# Editing a minibinder against ribosome-binding factor A

Our target is ribosome-binding factor A from Eubacteriales.

Target sequence: MANYSRTDRVSEEIKRELSAIIRDLKDPRLPQMVSVVSVRVTKDLKFAKANISVMGDEKTKKDAFAALKSAAGYIKKEVSKRLNLRQTPDFTFVEDDSIEYGAHIEELLKNL

Starting minibinder: MESEEEREIKRILRRKWRKLRRKAARLGYRNPRIRRAIRAFREFYRWFVRNYGRLSDEAYERIKALFAGP

Co-folded model of the target and the binder:
């Protein structure tokens, strides 16, 4: 199916490459427990929202997202290069703690 | 298109849901701890379904590990 299509394929490739690119960043504000949760890309490939899990206190999270924001241009360039994209989206990084919330469910179930 | 990983996680979550329902039957659906657990489970399941096809491999592995217990 041709119309699937490009946005879906790009999103899948971006998810894999984004994890690798973030892991390779040398910024000390990025703790070891930074994970890509999901990525959503607009159909015109102009914008991408990356949902990121960061384990740590509020200062650690704030610093990690500041580092990701500072690296957004570099990340865009690396994604373009690694995936041979003619058009590469601008990245916004947003916290997603939903998997951590799942740990809360297990705690609730255990205490019943 | 639902992947094999998504199907596996759905099976795990459905098993956990059945266990919660059995506890609710014993303890009562009005029990505050039961109500909190049901609400939390529904919120997580909605998030999971809303993100079909969008979750990273890392996210799938973390969810599986989180719910791997009996």
């Amino acid at each position: 199916m041709a119309n699937y299509s490009r946005t879906d394929r790009v999103s899948e490739e971006i998810k894999r490459e984004l994890s690798a690119i973030i892991r390779d960043l040398k910024d000390p504000r990025l703790p070891q427990m930074v994970s890509v949760v999901s990525v959503r890309v607009t159909k015109d490939l102009k914008f991408a929202k990356a949902n990121i899990s960061v384990m740590g206190d509020e200062k650690t999270k704030k610093d990690a997202f500041a580092a990701l924001k500072s690296a957004a241009g570099y990340i865009k360039k690396e994604v373009s290069k690694r995936l041979n994209l003619r058009q590469t989206p601008d990245f916004t990084f947003v916290e997603d703690d939903s998997i951590e919330y799942g740990a809360h469910i297990e705690e609730l179930l255990k205490n019943l | 298109m639902e992947s094999e990983e998504e199907r596996e996680i759905k099976r795990i979550l459905r098993r956990k849901w059945r266990k919660l329902r059995r506890k609710a039957a014993r303890l009562g659906y009005r029990n505050p701890r039961i109500r909190r657990a049901i609400r939390a489970f529904r919120e997580f399941y909605r998030w999971f379904v809303r993100n079909y096809g969008r979750l990273s491999d890392e996210a799938y592995e973390r969810i599986k590990a989180l719910f791997a217990g009996p």

Every structure and binding effect here is a model prediction, and experiments might tell a different story.

## F44Y, Y52M and L66N

We begin with F44Y, Y52M and L66N, which together are predicted to stabilize the complex. In the binder's second helix, Y44 keeps phenylalanine's contacts with target G102 and I105 and adds Y101. In the third helix, N66 trades leucine's nonpolar contact with target I99 for a hydrogen bond to its backbone. Position 52 makes no lasting contact either way. We cannot single out one edit, and all three enter the parent sequence, the best design so far.

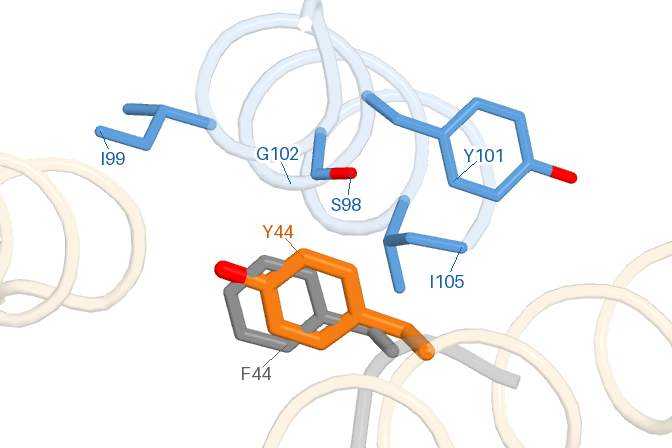
F44Y near target Y101, G102 and I105, with the old side chain gray, the new one orange and target residues blue. Throughout, dashed lines are the polar contacts of just the one model drawn; the text goes by what most predictions agree on, which may be fewer bonds.

## L55F and A59L

Next come L55F and A59L, and the design is far less likely to bind, by the model. In the parent sequence, loop residue L55 hydrogen-bonds through its backbone to target K15, while A59, in the third helix, rests against target V37. The variant cannot be placed reliably, perhaps because larger side chains crowd this strand. We drop both edits.

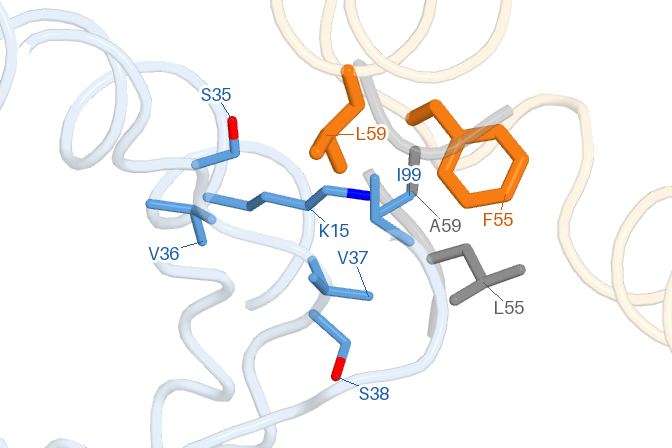
A59L and L55F beside target K15, V37 and S38.

## L20F, R36K and E58S

With L20F, R36K and E58S, predicted affinity falls. F20, in the first helix, adds target L112 to its L109 contact, but K36 only grazes target L108, where arginine rested. Serine at 58 reaches the backbone of target V36, giving up glutamate's hydrogen bond to S19 and salt bridge with R23. Those losses may outweigh the gains, and the parent sequence stands.

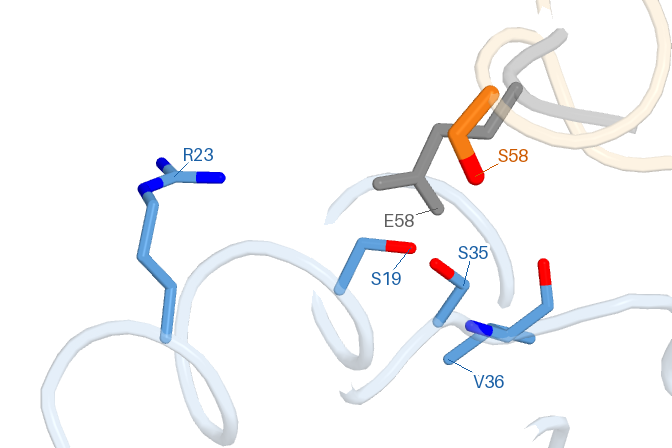
E58S with target S19, R23, S35 and V36.

## A37V and A59E

The pair A37V and A59E is predicted to destabilize the complex severely. Binder A37, in the second helix, only brushes target L108 and L112, whereas A59 sits against V37. The variant has no dependable structure, but burying a larger, charged side chain against valine could be costly. Neither edit stays.

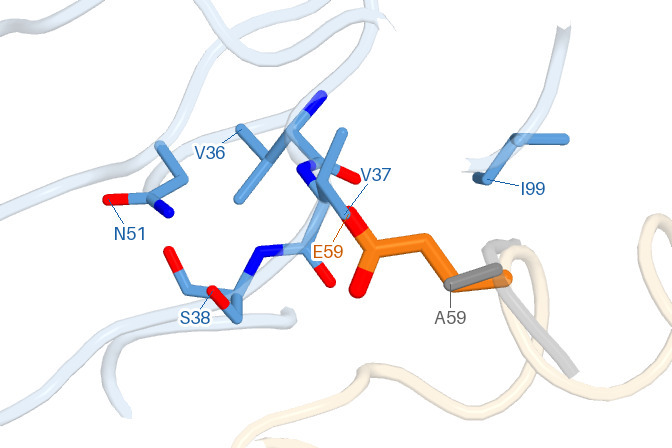
A59E near target V37 and I99, with the variant overlaid on the earlier pose.

## E4R and I12L

Now we try E4R and I12L, and the modelled interaction gets stronger. Neither of these first-helix positions touches the target steadily, before or after, and binder F67 even loses contact with target E106. The contacts do not explain this result. Both edits join the parent sequence.

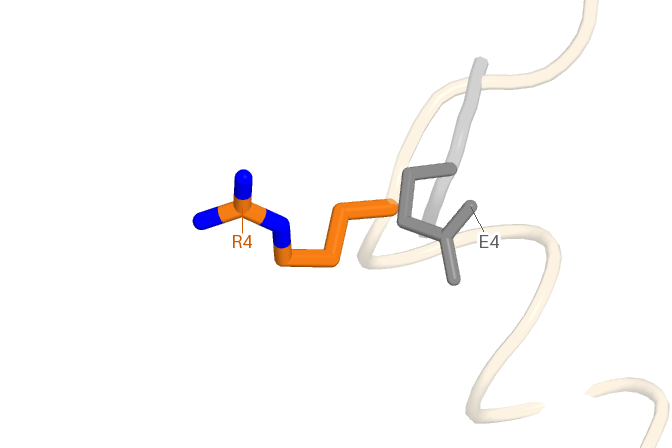
E4R, with no target residue near enough to draw.

## A40V and R54N

For A40V with R54N, predicted affinity falls sharply. In the second helix, V40 adds target I105 and L108 to alanine's Y101 contact. At that helix's end, N54 keeps the backbone pairing with target V39 and removes a positive charge near R40, but loses the backbone hydrogen bond to K15. That bond may matter more than the added packing, though this step cannot separate the edits. We keep neither.

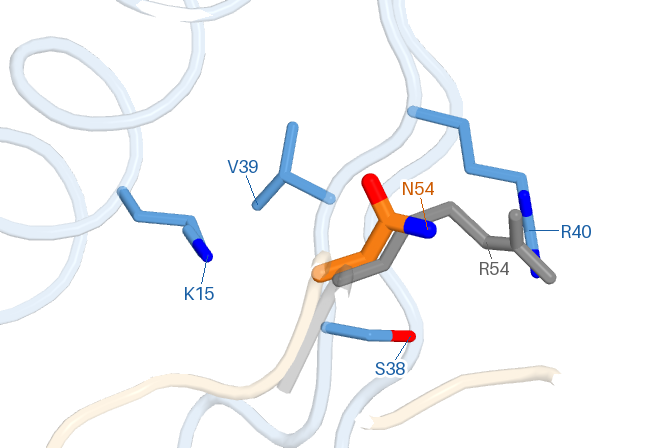
R54N beside target K15, V39 and R40.

## F67Y

F67Y alone is expected to hurt considerably. Phenylalanine, in the third helix, lies against target G102 and I105. Tyrosine instead hydrogen-bonds to the G102 backbone and leans on E106, while binder N66 loses its G102 contact. Despite gains elsewhere, a hydroxyl seems to suit this snug patch poorly, so F67 stays.

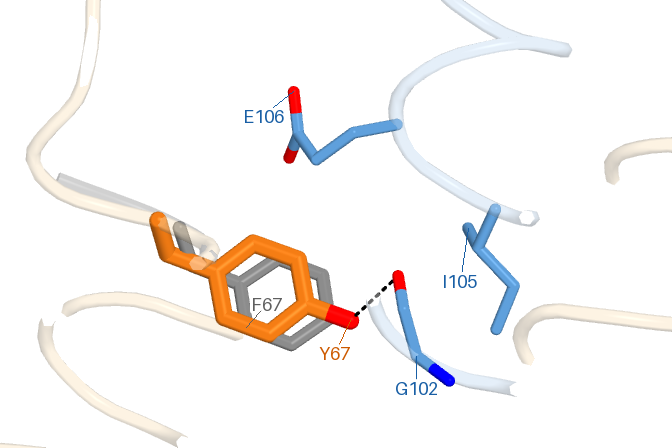
F67Y with target G102, I105 and E106.

## L55W

With L55W, the modelled interaction gets much weaker. Tryptophan preserves the backbone bond to target K15 and adds contact with V37 and S38, but binder D57 now sits near the similarly charged target E12. Bulk may distort the loop, which would also fit the step containing L55F. We retain leucine.

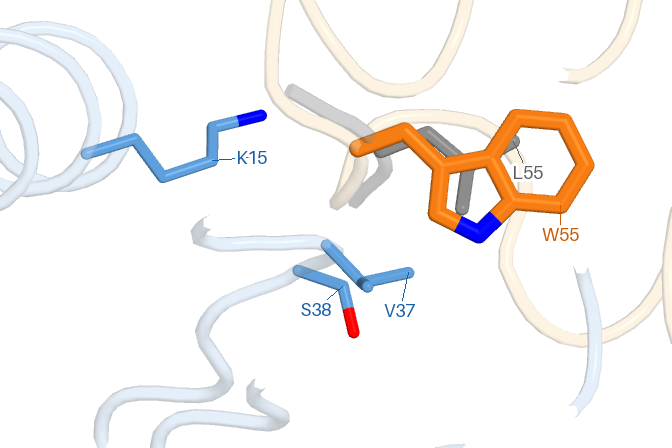
L55W alongside target K15, V37 and S38.

## R36E and N66R

Together, R36E and N66R make the design much less likely to bind, by the model. E36 settles against target L108. R66 reaches target E106 without forming a salt bridge, and gives up asparagine's hydrogen bond to the I99 backbone. Losing that short polar link is a plausible cause, though either edit could contribute. Both are set aside.

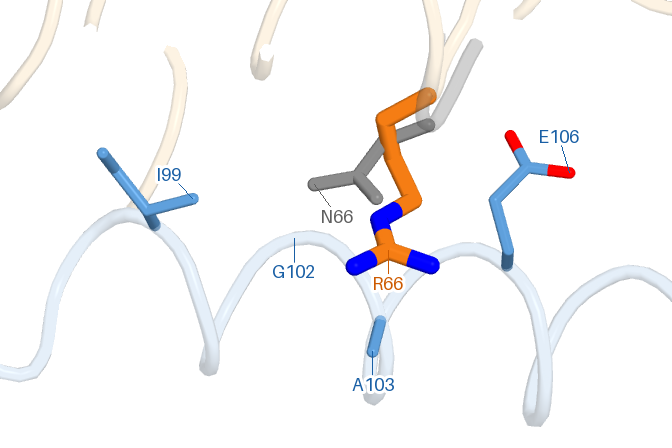
N66R near target I99, G102, A103 and E106.

## E58D and P70G

Here we make E58D and P70G, and predicted affinity falls. Glutamate 58 hydrogen-bonds to target S35 in the parent sequence, whereas aspartate hardly reaches it. The binder's last residue only skims target E106 either way. As with serine, a shorter side chain at 58 may be the problem, and we keep neither edit.

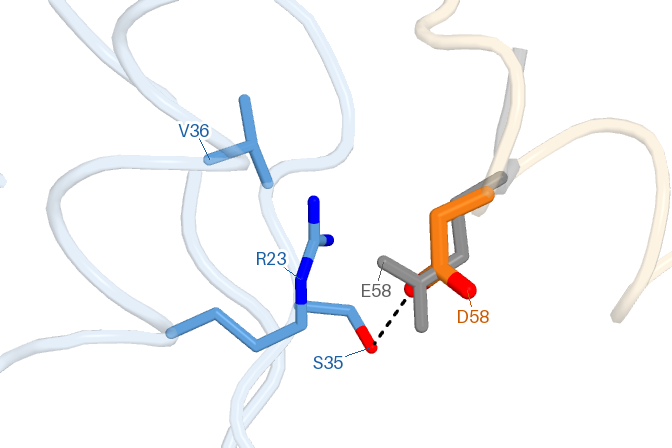
E58D with target R23, S35 and V36.

## A37L

The single edit A37L is predicted to stabilize the complex. Where alanine scarcely met the target, leucine nestles against L108 and L109. Binder K19, R33 and A40 also gain contacts with target L109, L112 and I105, respectively. Leucine probably fills a hydrophobic gap. Valine is shorter and branches closer to the backbone, but its earlier result is confounded by A59E. L37 enters the parent sequence.

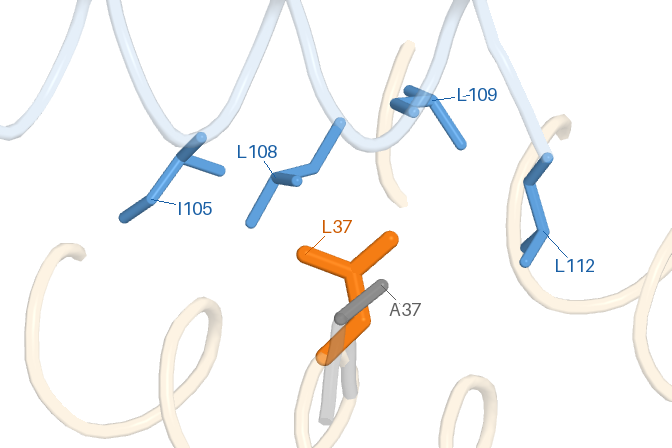
A37L among target I105, L108, L109 and L112.

## K16R

K16R leaves predicted affinity about level. In the first helix, arginine preserves lysine's salt bridge with target E106 but loses its packing against E106 and L109. The charge may be what counts here. We stay with lysine.

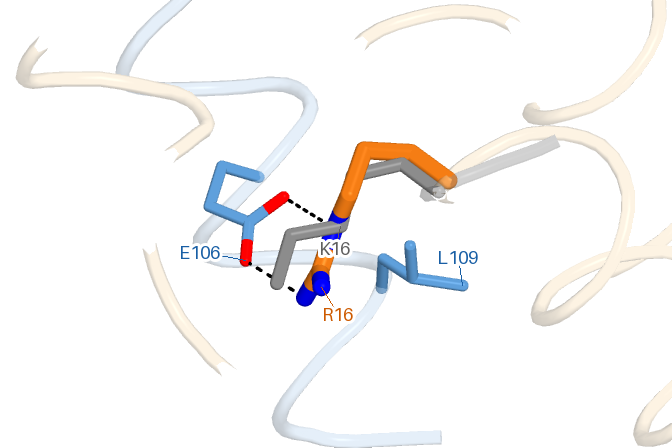
K16R beside target E106 and L109.

## G53Y

After G53Y, the modelled interaction is essentially unchanged. Near the end of the second helix, glycine and tyrosine alike only graze target K15, so the ring apparently finds little to hold. The parent sequence keeps glycine.

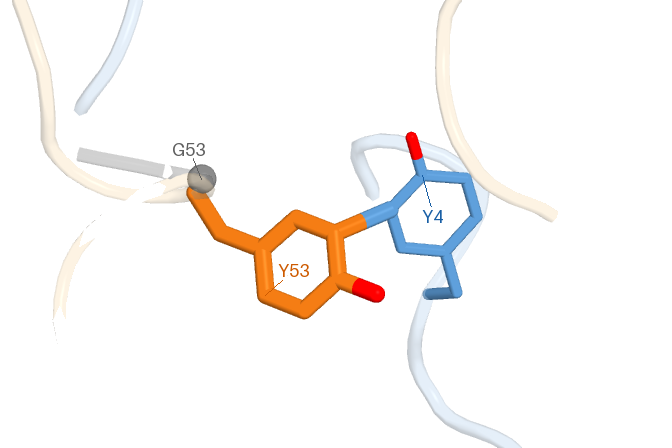
G53Y with target Y4.

## A40F, A59L and I63W

Combining A40F, A59L and I63W is expected to hurt badly. In the parent sequence, these positions lie against target I105, V37 and I99, respectively. With all of them enlarged, the model finds no convincing arrangement. Overcrowding is a reasonable guess, and we discard the set.

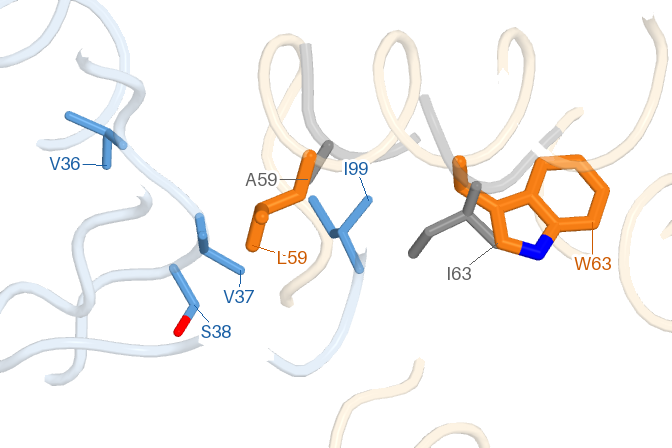
A59L and I63W near target V37 and I99, with the variant overlaid on the earlier pose.

## L27I and G69S

L27I and G69S are expected to make little difference. Isoleucine, in the first helix, covers target L112 as leucine did. Serine, in the binder's tail, adds a hydrogen bond to target E106, which may be worth little so close to water. Neither is carried forward.

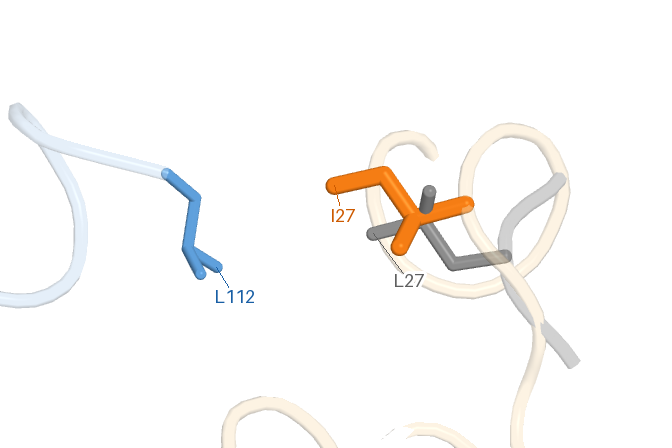
L27I next to target L112.

## Y44Q, E58S and A59V

Y44Q, E58S and A59V are together predicted to destabilize the complex greatly. They remove the ring lying across target Y101, G102 and I105, shorten the side chain that bonds to S35, and add bulk against V37. No trustworthy pose emerges, so any of these could be responsible. The parent sequence is unchanged.

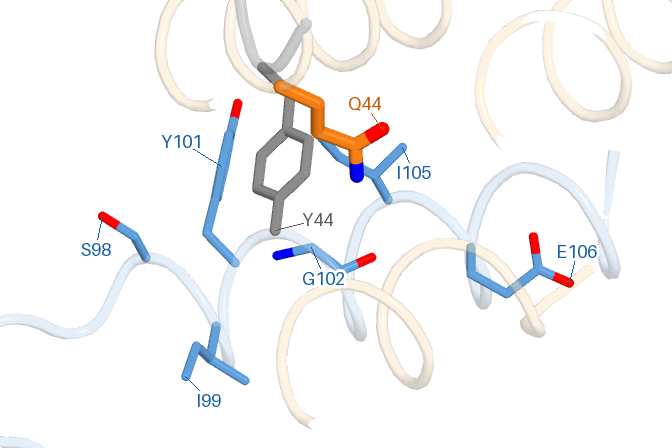
Y44Q near target Y101, G102 and I105, with the variant overlaid on the earlier pose.

## R62M

With R62M, the design is about as likely to bind, by the model. Arginine, in the third helix, hydrogen-bonds to target S35 and S53, forms a salt bridge with E100 and touches I99. Methionine simply rests against S35 and I99, suggesting that packing can substitute for those polar links. We leave arginine in place.

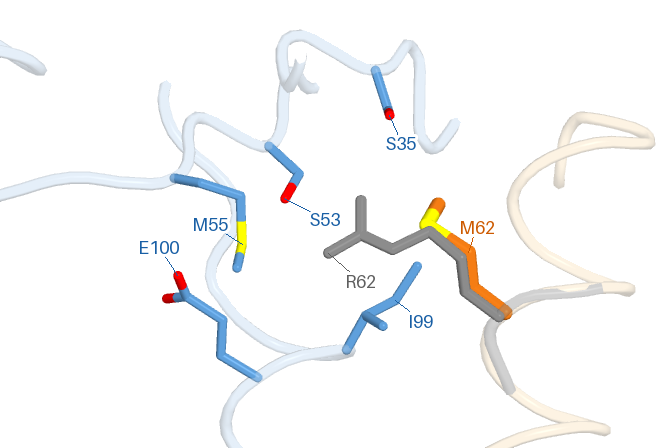
R62M among target S35, S53, I99 and E100.

## R54K, I63T and N66D

When we make R54K, I63T and N66D, predicted affinity falls steeply, and the variant has no reliable pose. Lysine retains the charge beside target R40, but threonine offers I99 less hydrophobic surface. Aspartate also lacks the amide with which N66 presumably donates its hydrogen bond to the I99 backbone. We cannot divide the blame, and all three are dropped.

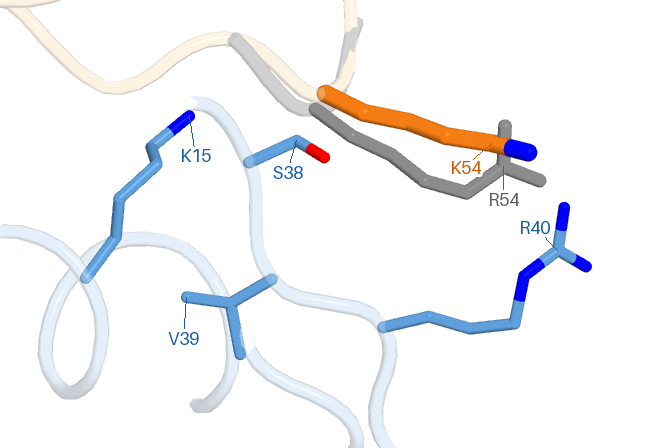
R54K near target K15, V39 and R40, with the variant overlaid on the earlier pose.

## What this target wants

Our best design carries E4R, I12L, A37L, F44Y, Y52M and L66N. It has a confidently modelled interface and is predicted to bind far more strongly than the start.

Final sequence: MESREEREIKRLLRRKWRKLRRKAARLGYRNPRIRRLIRAFREYYRWFVRNMGRLSDEAYERIKANFAGP

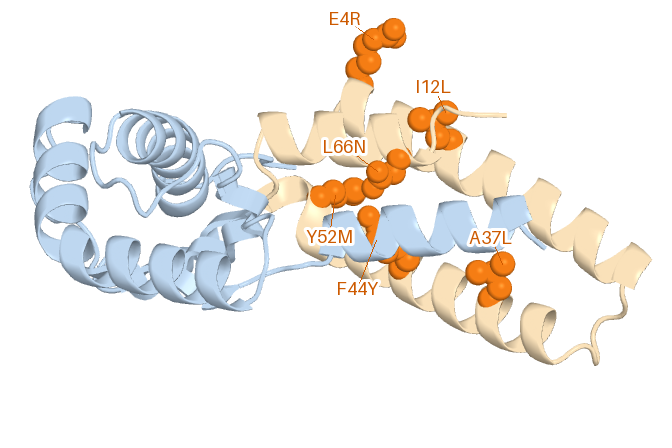
The final complex, with the target pale blue, the binder pale orange and changed side chains as orange spheres.

Along the target's last helix, the predictions favor hydrophobic coverage. Binder L20, L27, I34 and especially L37 cover the patch formed by L108, L109 and L112, while Y44 and F67 lie over G102. They also favor a positive residue at binder 16 facing E106, and asparagine at 66 and isoleucine at 63 facing I99, though those last two were never edited alone.

At the target's strand, the predictions favor preserving binder residues 54 to 56, whose backbone bonds to K15, V37 and V39. Binder 58 appears to need glutamate's reach, while 62 accepts arginine or methionine. Alanine looks safest at 40 and 59, although every replacement came with other edits.

The clearest things to avoid are tryptophan at binder 55 and tyrosine at 67. Each makes new contacts, yet each alone sharply lowers predicted affinity.